The target is a DUF892 family protein from Oceanospirillales.

Target sequence: MNNQIFERFCDPSTMIEAEQELVSMGEQAVPILESFFNGNAKNKFGIPYRKLGLPMTCALETARRIGSLSKPLEIYFREELKSGNHTAAMALCSLKSIEEESTVALAESLSGDLFLASESAVTLIKHSKVDHSAVLKKLTESEPAAKIFNRIKKWNSGV

Starting minibinder sequence: MPEPITLESREEFEYDAAQYKGDPEMQKIIKAVEEDPEFKKGKIDPNKFKAEFLEVRLKRRREKR

The two are predicted to dock like this:
Amino acid sequence: MNNQIFERFCDPSTMIEAEQELVSMGEQAVPILESFFNGNAKNKFGIPYRKLGLPMTCALETARRIGSLSKPLEIYFREELKSGNHTAAMALCSLKSIEEESTVALAESLSGDLFLASESAVTLIKHSKVDHSAVLKKLTESEPAAKIFNRIKKWNSGV
Amino acid sequence: MPEPITLESREEFEYDAAQYKGDPEMQKIIKAVEEDPEFKKGKIDPNKFKAEFLEVRLKRRREKR
Repeated sequence: MNNQIFERFCDPSTMIEAEQELVSMGEQAVPILESFFNGNAKNKFGIPYRKLGLPMTCALETARRIGSLSKPLEIYFREELKSGNHTAAMALCSLKSIEEESTVALAESLSGDLFLASESAVTLIKHSKVDHSAVLKKLTESEPAAKIFNRIKKWNSGV
Repeated sequence: MPEPITLESREEFEYDAAQYKGDPEMQKIIKAVEEDPEFKKGKIDPNKFKAEFLEVRLKRRREKR
């Protein structure tokens, strides 16, 4: 069952329905997703699904759509965020609160590509981290980070 | 010099294309990328199409507020 869902994550024609099936399970999907993120779920060749690009995006999007109930998976979102995955920032955004280490990782991601930087900024603002020292330091160090962060702040304020 | 499309960037685009399949506004962006000869060669600048997607995503999030 679980490996069959993750196999569907490997195919663009089936992956969105597979995501929806897990989202429909709500909290019951969390232990299934944990088997994905901890590397225990493997394909028939013994390769962990988490090592595959499309499946990782599908798992993170599923967790984002489940929302705050996916809190036990936060360490995995943080690890994938550090690897440059903007969907991990969106998953962190769906939580009611985030750990200090996640705030630092989001701040470091502000200099990433456009999606990563923008979703990291949205997430930091949502969690009221705009004045966090790691964020302020990053904005001082990186003009691109400052530009995208200020753009997202303006978007958030309605001006 | 535009950044080359990596395997990860191409998979990211394929995910977006599947996610937005029924979405006319996003489909304009997707079609423009897919029809670009440099995209077929794996050389398109990923930040170019992401800027257009970001504008639509932010607009829609604002409308929900």

All structures here are computed models, and the binding outcomes are predictions drawn from them, not measurements.

## Candidate 1: position 51

For A51->E, the call was a large rise in predicted binding. The starting binder had no reliable docked position. With glutamate at this site in its helix 4, it packed against target L114 and formed a salt bridge with target R151. Glutamate probably suited the spot because its carbon stem can lie on a leucine while its charged tip reaches an arginine. This candidate became the parent.

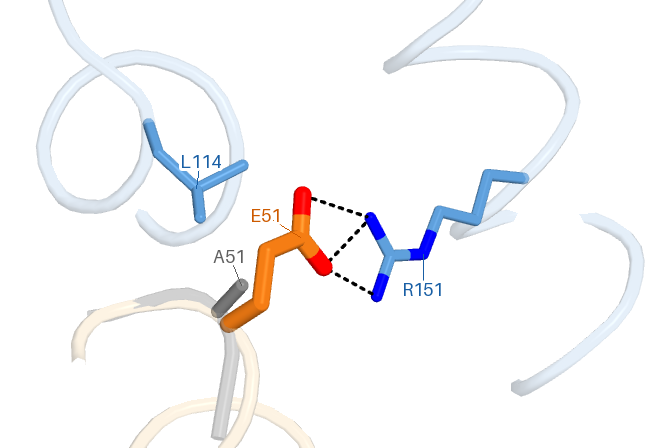
A51->E beside target L114 and R151, with the old side chain gray, the new one orange and target residues blue. Only one of the repeated predictions is pictured each time, with dashes for its possible hydrogen bonds; the text counts only contacts that most of the models share.

## Candidate 2: positions 14, 50 and 51

The variant with E14->L, K50->R and E51->A had an estimated affinity far below the parent's, and it no longer docked convincingly. In the parent, binder E14 in helix 1 had only grazed target M15, while K50 in helix 4 had paired with target D113 and rested on F115. Undoing the glutamate that reached target R151 was the likeliest cause, although the other mutations may have contributed. The parent stayed.

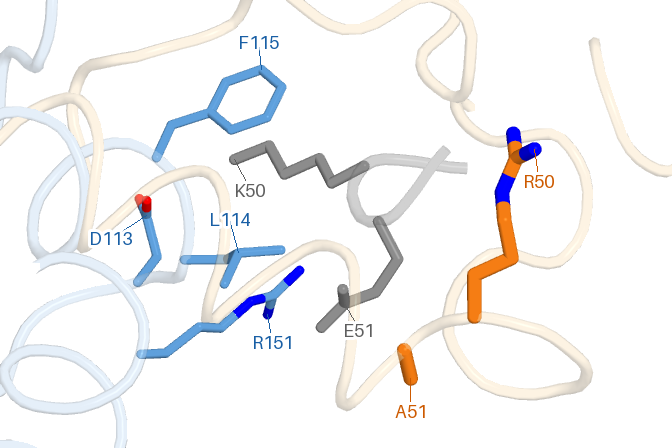
K50->R and E51->A, overlaid on the parent's pose, with target D113, L114, F115 and R151.

## Candidate 3: positions 51, 62 and 65

Together, E51->Q, R62->S and R65->S sharply decreased predicted affinity, leaving no dependable pose. Glutamine has nearly the shape of glutamate but lacks the charge to pair with target R151. Binder R62, late in helix 4, had packed on target W155 and hydrogen-bonded to its backbone, while the terminal R65 had just brushed N156. Lost charge and lost reach were both plausible causes, and none of the mutations was kept.

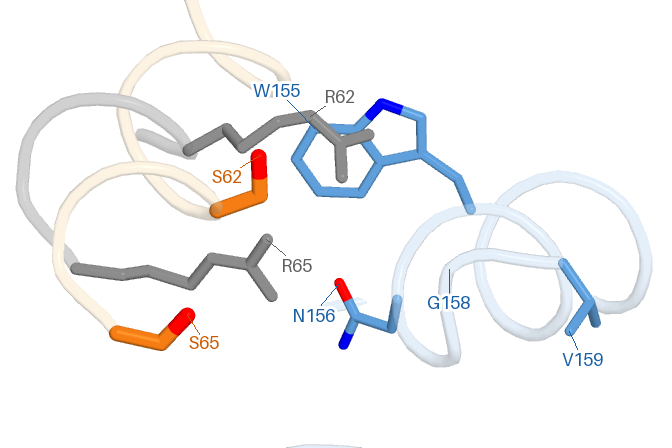
R62->S and R65->S with target W155, N156, G158 and V159.

## Candidate 4: positions 11, 12 and 50

When E11->D, E12->T and K50->Q were introduced, predicted binding improved. In binder helix 1, D11 kept the contact with target L54 and added G53. T12 settled against target H86 and F115, which the glutamate had hardly reached. Q50 gave up the lysine's salt bridge to target D113 but packed on L114 as well as F115.

Neutral side chains may have fitted better around the target's exposed phenylalanine, though no single mutation could be credited. All three went into the new parent.

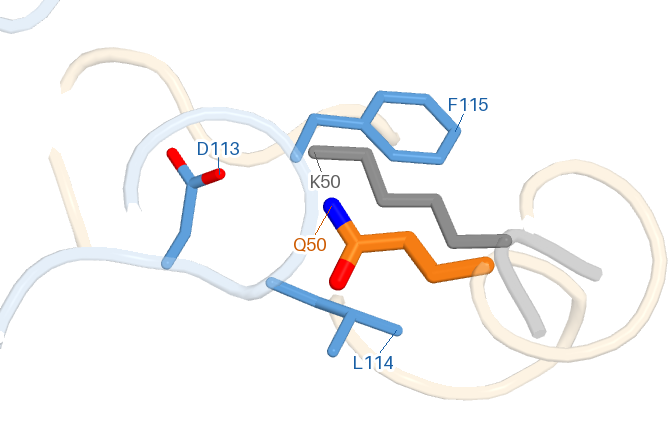
K50->Q with target D113, L114 and F115.

## Candidate 5: position 60

Under R60->Q, the modelled interface became much weaker, and the binder's placement turned uncertain. R60, in binder helix 4, had made no consistent contact with the target, so the contacts did not explain this result. The parent kept its arginine.

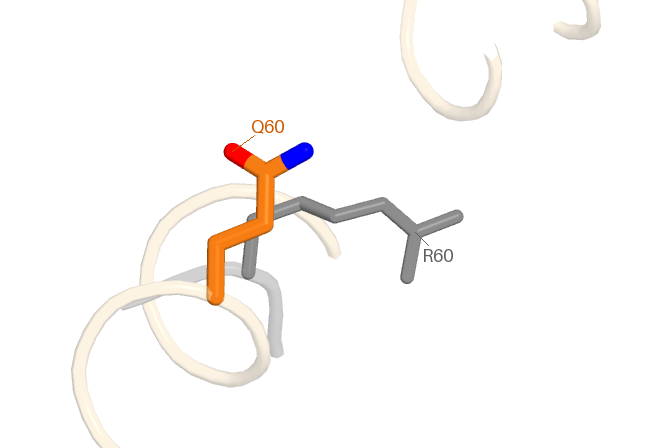
R60->Q, with no target residue near enough to be drawn.

## Candidate 6: position 58

L58->F was flagged for a steep fall in predicted affinity. The phenylalanine, in binder helix 4, still packed on target I152 and W155, but the backbone hydrogen bond from this position to W155 disappeared, as did the one made by binder R62.

Elsewhere, binder Q50 gained a hydrogen bond to the target L114 backbone and R57 a salt bridge to E119, without making up the difference. The bulkier ring may have nudged the end of the helix out of place. Leucine was retained.

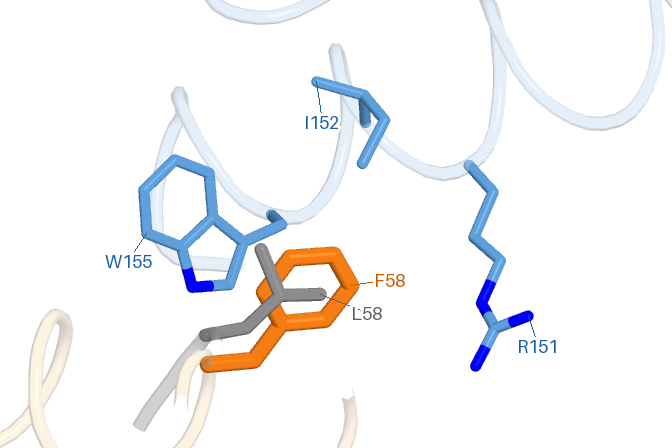
L58->F with target R151, I152 and W155.

## Candidate 7: positions 7, 53 and 57

The verdict on L7->M, F53->L and R57->Y was far weaker predicted binding, with no trustworthy pose. Binder L7 in helix 1 had no lasting target contact, but F53 and R57, a turn apart in helix 4, had both leaned on target F115. Removing one aromatic partner and replacing a flexible arginine with a rigid ring could have spoiled that fit. The parent was unchanged.

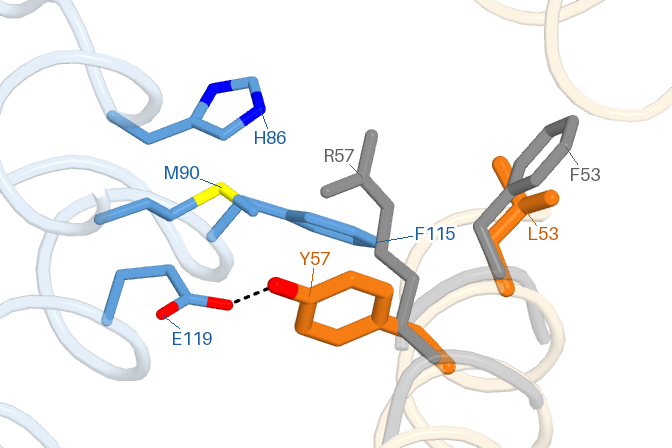
R57->Y and F53->L with target H86, M90, F115 and E119.

## Candidate 8: positions 7, 8, 19 and 46

With L7->Q, E8->R, Q19->K and P46->W, estimated affinity was far higher than the parent's. In binder helix 1, position 7 remained out of steady contact, but position 8 joined the interface: the arginine hydrogen-bonded to target S83 and its backbone and packed along G84 and N85. Arginine's length and many hydrogen-bond donors suit such an exposed stretch.

Binder Q19 had only skimmed target I16 and E61, whereas K19 formed a salt bridge with E61, despite the like charge of target R64 nearby. In helix 4, W46 donated a hydrogen bond to target D113, which the previously unengaged proline could not do.

Other contacts shifted too. Binder F49 met target F115, and Q50 added packing on D113 and a hydrogen bond to the L114 backbone. Binder D11, R57 and R62 stopped packing on target L54, F115 and W155, respectively. The gain belonged to the set as a whole, which became the parent.

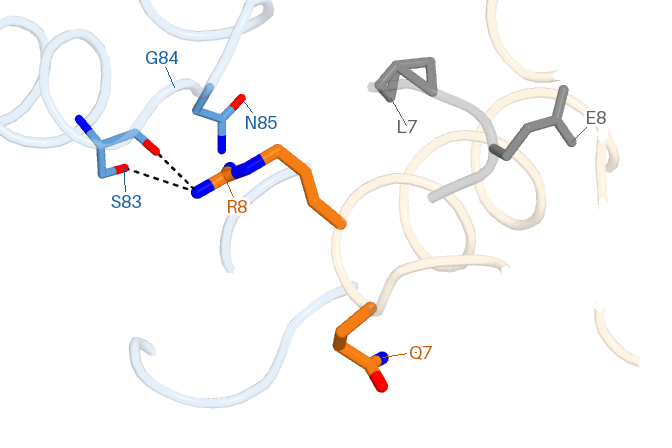
E8->R and L7->Q, with the earlier binder overlaid on the candidate's pose, beside target S83, G84 and N85.

## Candidate 9: position 11

The D11->F mutation greatly reduced computed affinity. Phenylalanine touched target G53 just as aspartate had, but helix 4 suffered: binder F49 left target F115, and Q50 lost its packing on D113 and its hydrogen bond to the F115 backbone. A large ring in helix 1 may have tilted the whole binder. Aspartate stayed.

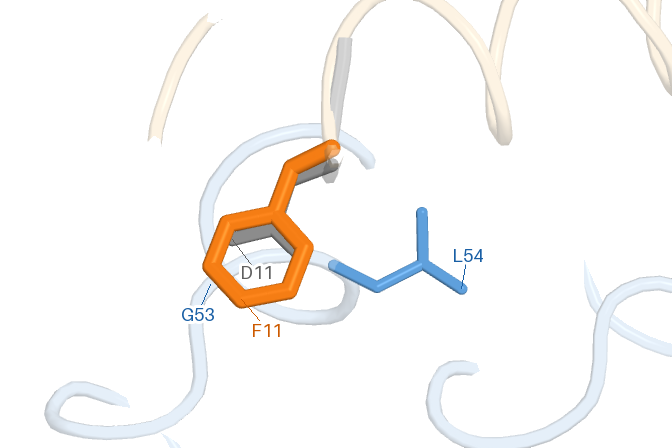
D11->F with target G53 and L54.

## Candidate 10: positions 14, 19, 57 and 62

Introducing E14->Q, K19->E, R57->L and R62->Y weakened predicted binding substantially. Two salt bridges vanished. Binder E19 carried the same charge as its former partner, target E61, and only grazed I16, while L57 lost target E119 and found no steady replacement.

Binder Q14 traded faint contacts with target M15 and L54 for packing on P12. Y62 left target G158 to hydrogen-bond with E119 and pack on V122 and W155. Meanwhile, binder F49 came off target F115, and Q50 lost its D113 packing and L114 backbone bond. The new contacts apparently could not offset these losses, and the candidate was dropped.

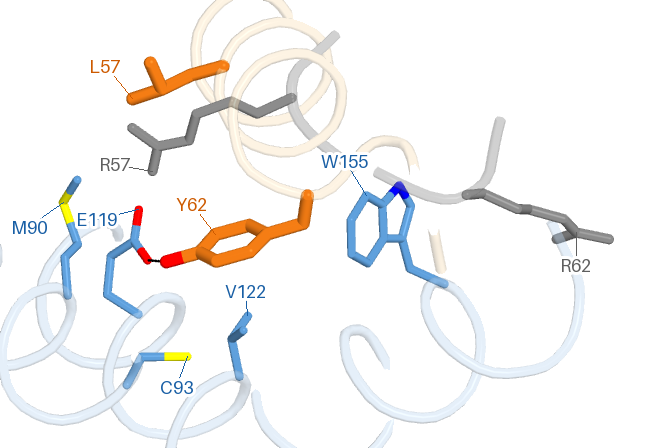
R62->Y and R57->L, with the parent overlaid on the candidate's pose, beside target M90, C93, E119, V122 and W155.

## Candidate 11: position 50

Under Q50->R, the predicted interface was weaker. Arginine still packed on target D113, L114 and F115, but the glutamine's hydrogen bonds to the backbone of L114 and F115 were gone, and no salt bridge to D113 appeared. This single mutation suggested that the reach and geometry of the amide mattered more here than positive charge. Q50 was kept.

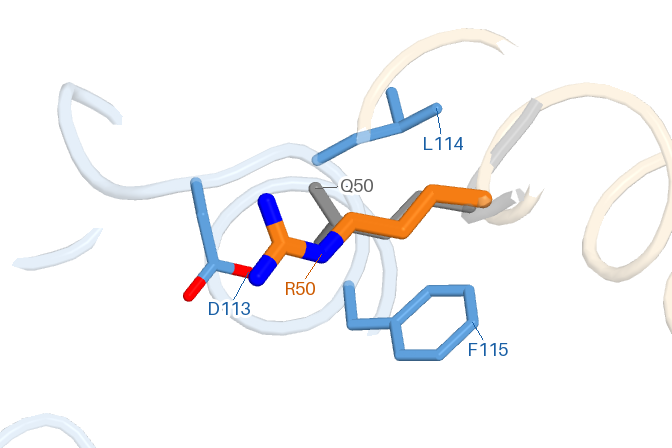
Q50->R with target D113, L114 and F115.

## Candidate 12: position 23

For D23->N, the affinity forecast was essentially flat. Neither side chain at this binder loop position held a steady contact with the target, which fitted the neutral result. Binder R57 regained packing on target F115 to no evident benefit, and the parent remained in place.

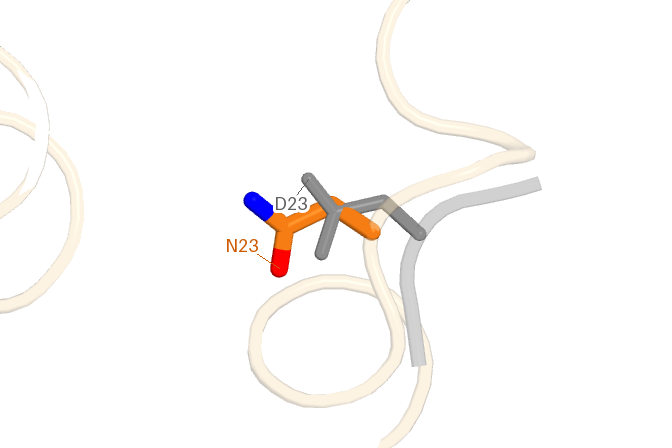
D23->N, with no target residue near enough to be drawn.

## Candidate 13: positions 50, 51, 53 and 54

The call for Q50->M, E51->A, F53->K and L54->V was a large drop in predicted binding, and no reliable complex emerged. All four sat on the contact face of binder helix 4. Methionine lacked the amide that had bonded to the target backbone, and alanine could not pair with target R151. Lysine replaced a ring that had lain on target F115, while valine shortened a side chain that had packed on L114 and S118. Any of these could have hurt, and none was carried forward.

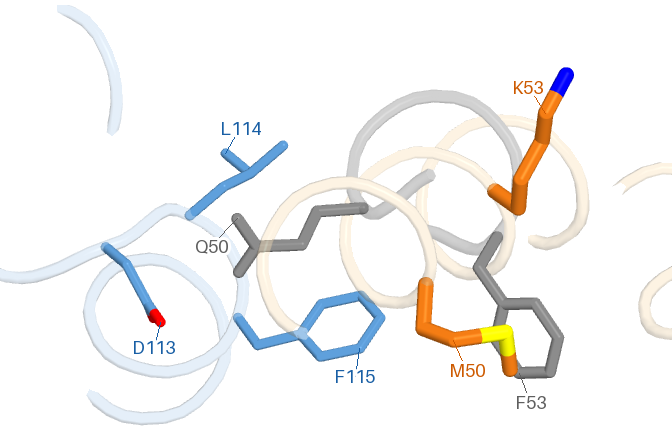
Q50->M and F53->K, overlaid on the parent's pose, with target D113, L114 and F115.

## Candidate 14: positions 8, 12, 49 and 54

Combining R8->L, T12->I, F49->Y and L54->K put estimated affinity far below the parent's and left the docking unresolved. Binder L8 could not reproduce the arginine's hydrogen bonds to target S83. I12 and Y49 enlarged two side chains that had packed on target F115, and K54 put a charge where leucine had met target L114. The individual effects could not be separated. The parent stayed.

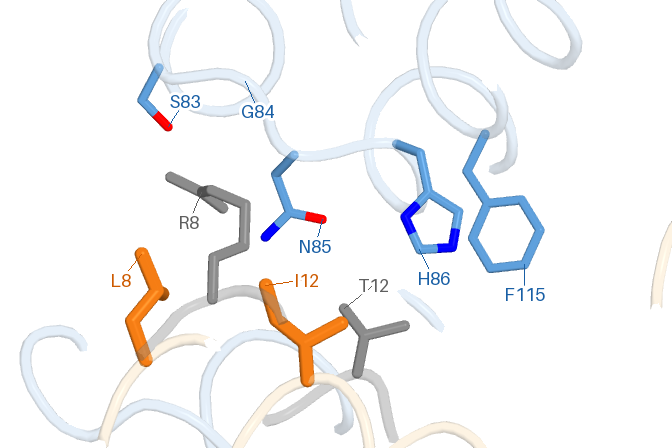
R8->L and T12->I, overlaid on the parent's pose, with target S83, G84, N85, H86 and F115.

## Candidate 15: positions 16, 49, 51 and 62

As a group, D16->F, F49->N, E51->W and R62->M cut predicted affinity heavily, and no clear binding mode remained. Binder D16 in helix 1 had been only at the fringe of target F115, whereas F49 had packed against it. W51 removed the charge facing target R151, and M62 replaced an arginine that had packed on and hydrogen-bonded to target G158. Added hydrophobic bulk seemed a poor substitute for those pairings, and the set was discarded.

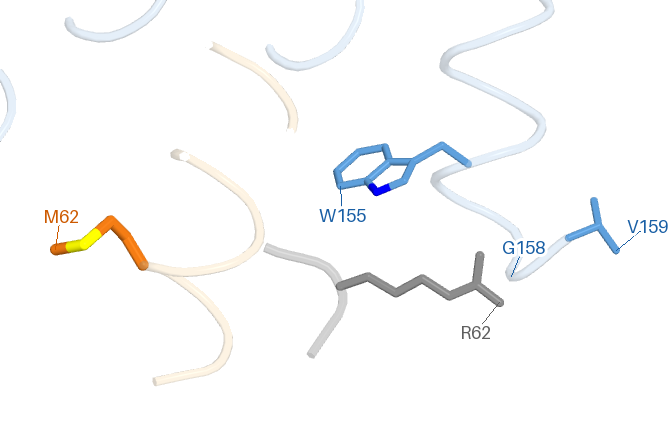
R62->M, overlaid on the parent's pose, with target W155, G158 and V159.

## Candidate 16: positions 8, 50 and 51

With R8->K, Q50->K and E51->A in the binder, computed binding weakened greatly and the pose became uncertain. K8 kept the charge but offered fewer hydrogen-bonding options toward target S83. K50 lacked the amide that had held the target backbone at L114 and F115, and A51 again gave up the R151 salt bridge. Every candidate that replaced E51 failed to dock reliably, though each also carried other mutations. The parent was retained.

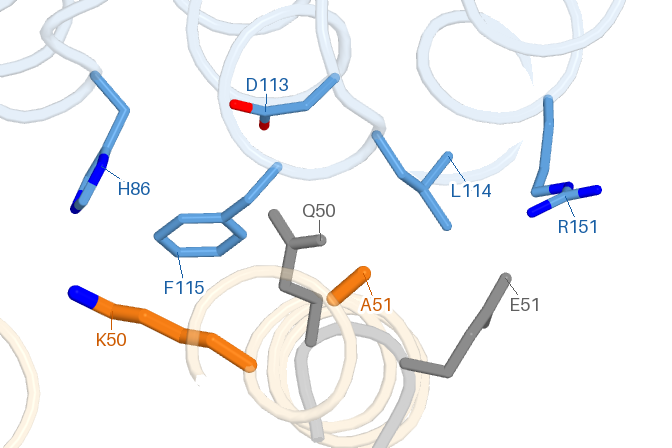
Q50->K and E51->A with target H86, D113, L114, F115 and R151.

## What the predictions favor

Candidate 8 was the best overall, with a confidently modelled interface and far stronger predicted binding than the start. It carried L7->Q, E8->R, E11->D, E12->T, Q19->K, P46->W, K50->Q and A51->E.

Final sequence: MPEPITQRSRDTFEYDAAKYKGDPEMQKIIKAVEEDPEFKKGKIDWNKFQEEFLEVRLKRRREKR

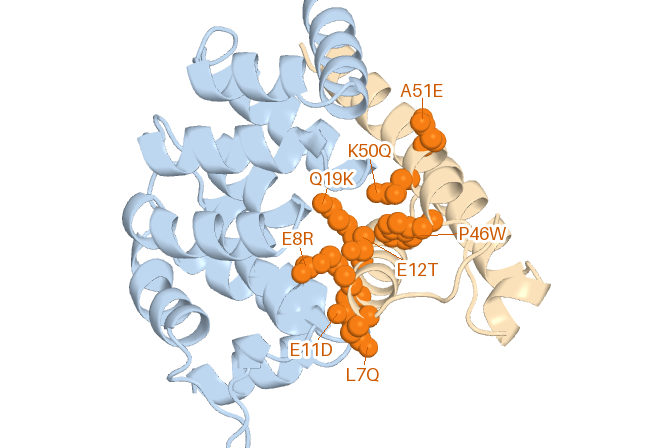
The final complex, with the target pale blue, the binder pale orange and side chains that differ from the start as orange spheres.

The predictions favored a binder that surrounded target L114 and F115 with T12, F49, F53 and a hydrophobic L54. Single mutations supported glutamate at binder 51 for target R151, glutamine at 50 for the backbone of L114 and F115, and leucine at 58 against I152 and W155.

Around that center, the favored design used donors at binder R8, W46 and R62 for target S83, D113 and G158, and positive charges at K19 for target E61 and R57 for E119. Three other binder contacts were never varied: E55 paired with target R151, R61 paired with E119, and Y15 lay among M15, I16, T57, C58 and E61 while hydrogen-bonding to E19.

The models argued against phenylalanine at binder 11 or 58, arginine at 50, and losing the negative charge at 51. They also disfavored swapping R60 for glutamine, even though it made no steady contact with the target.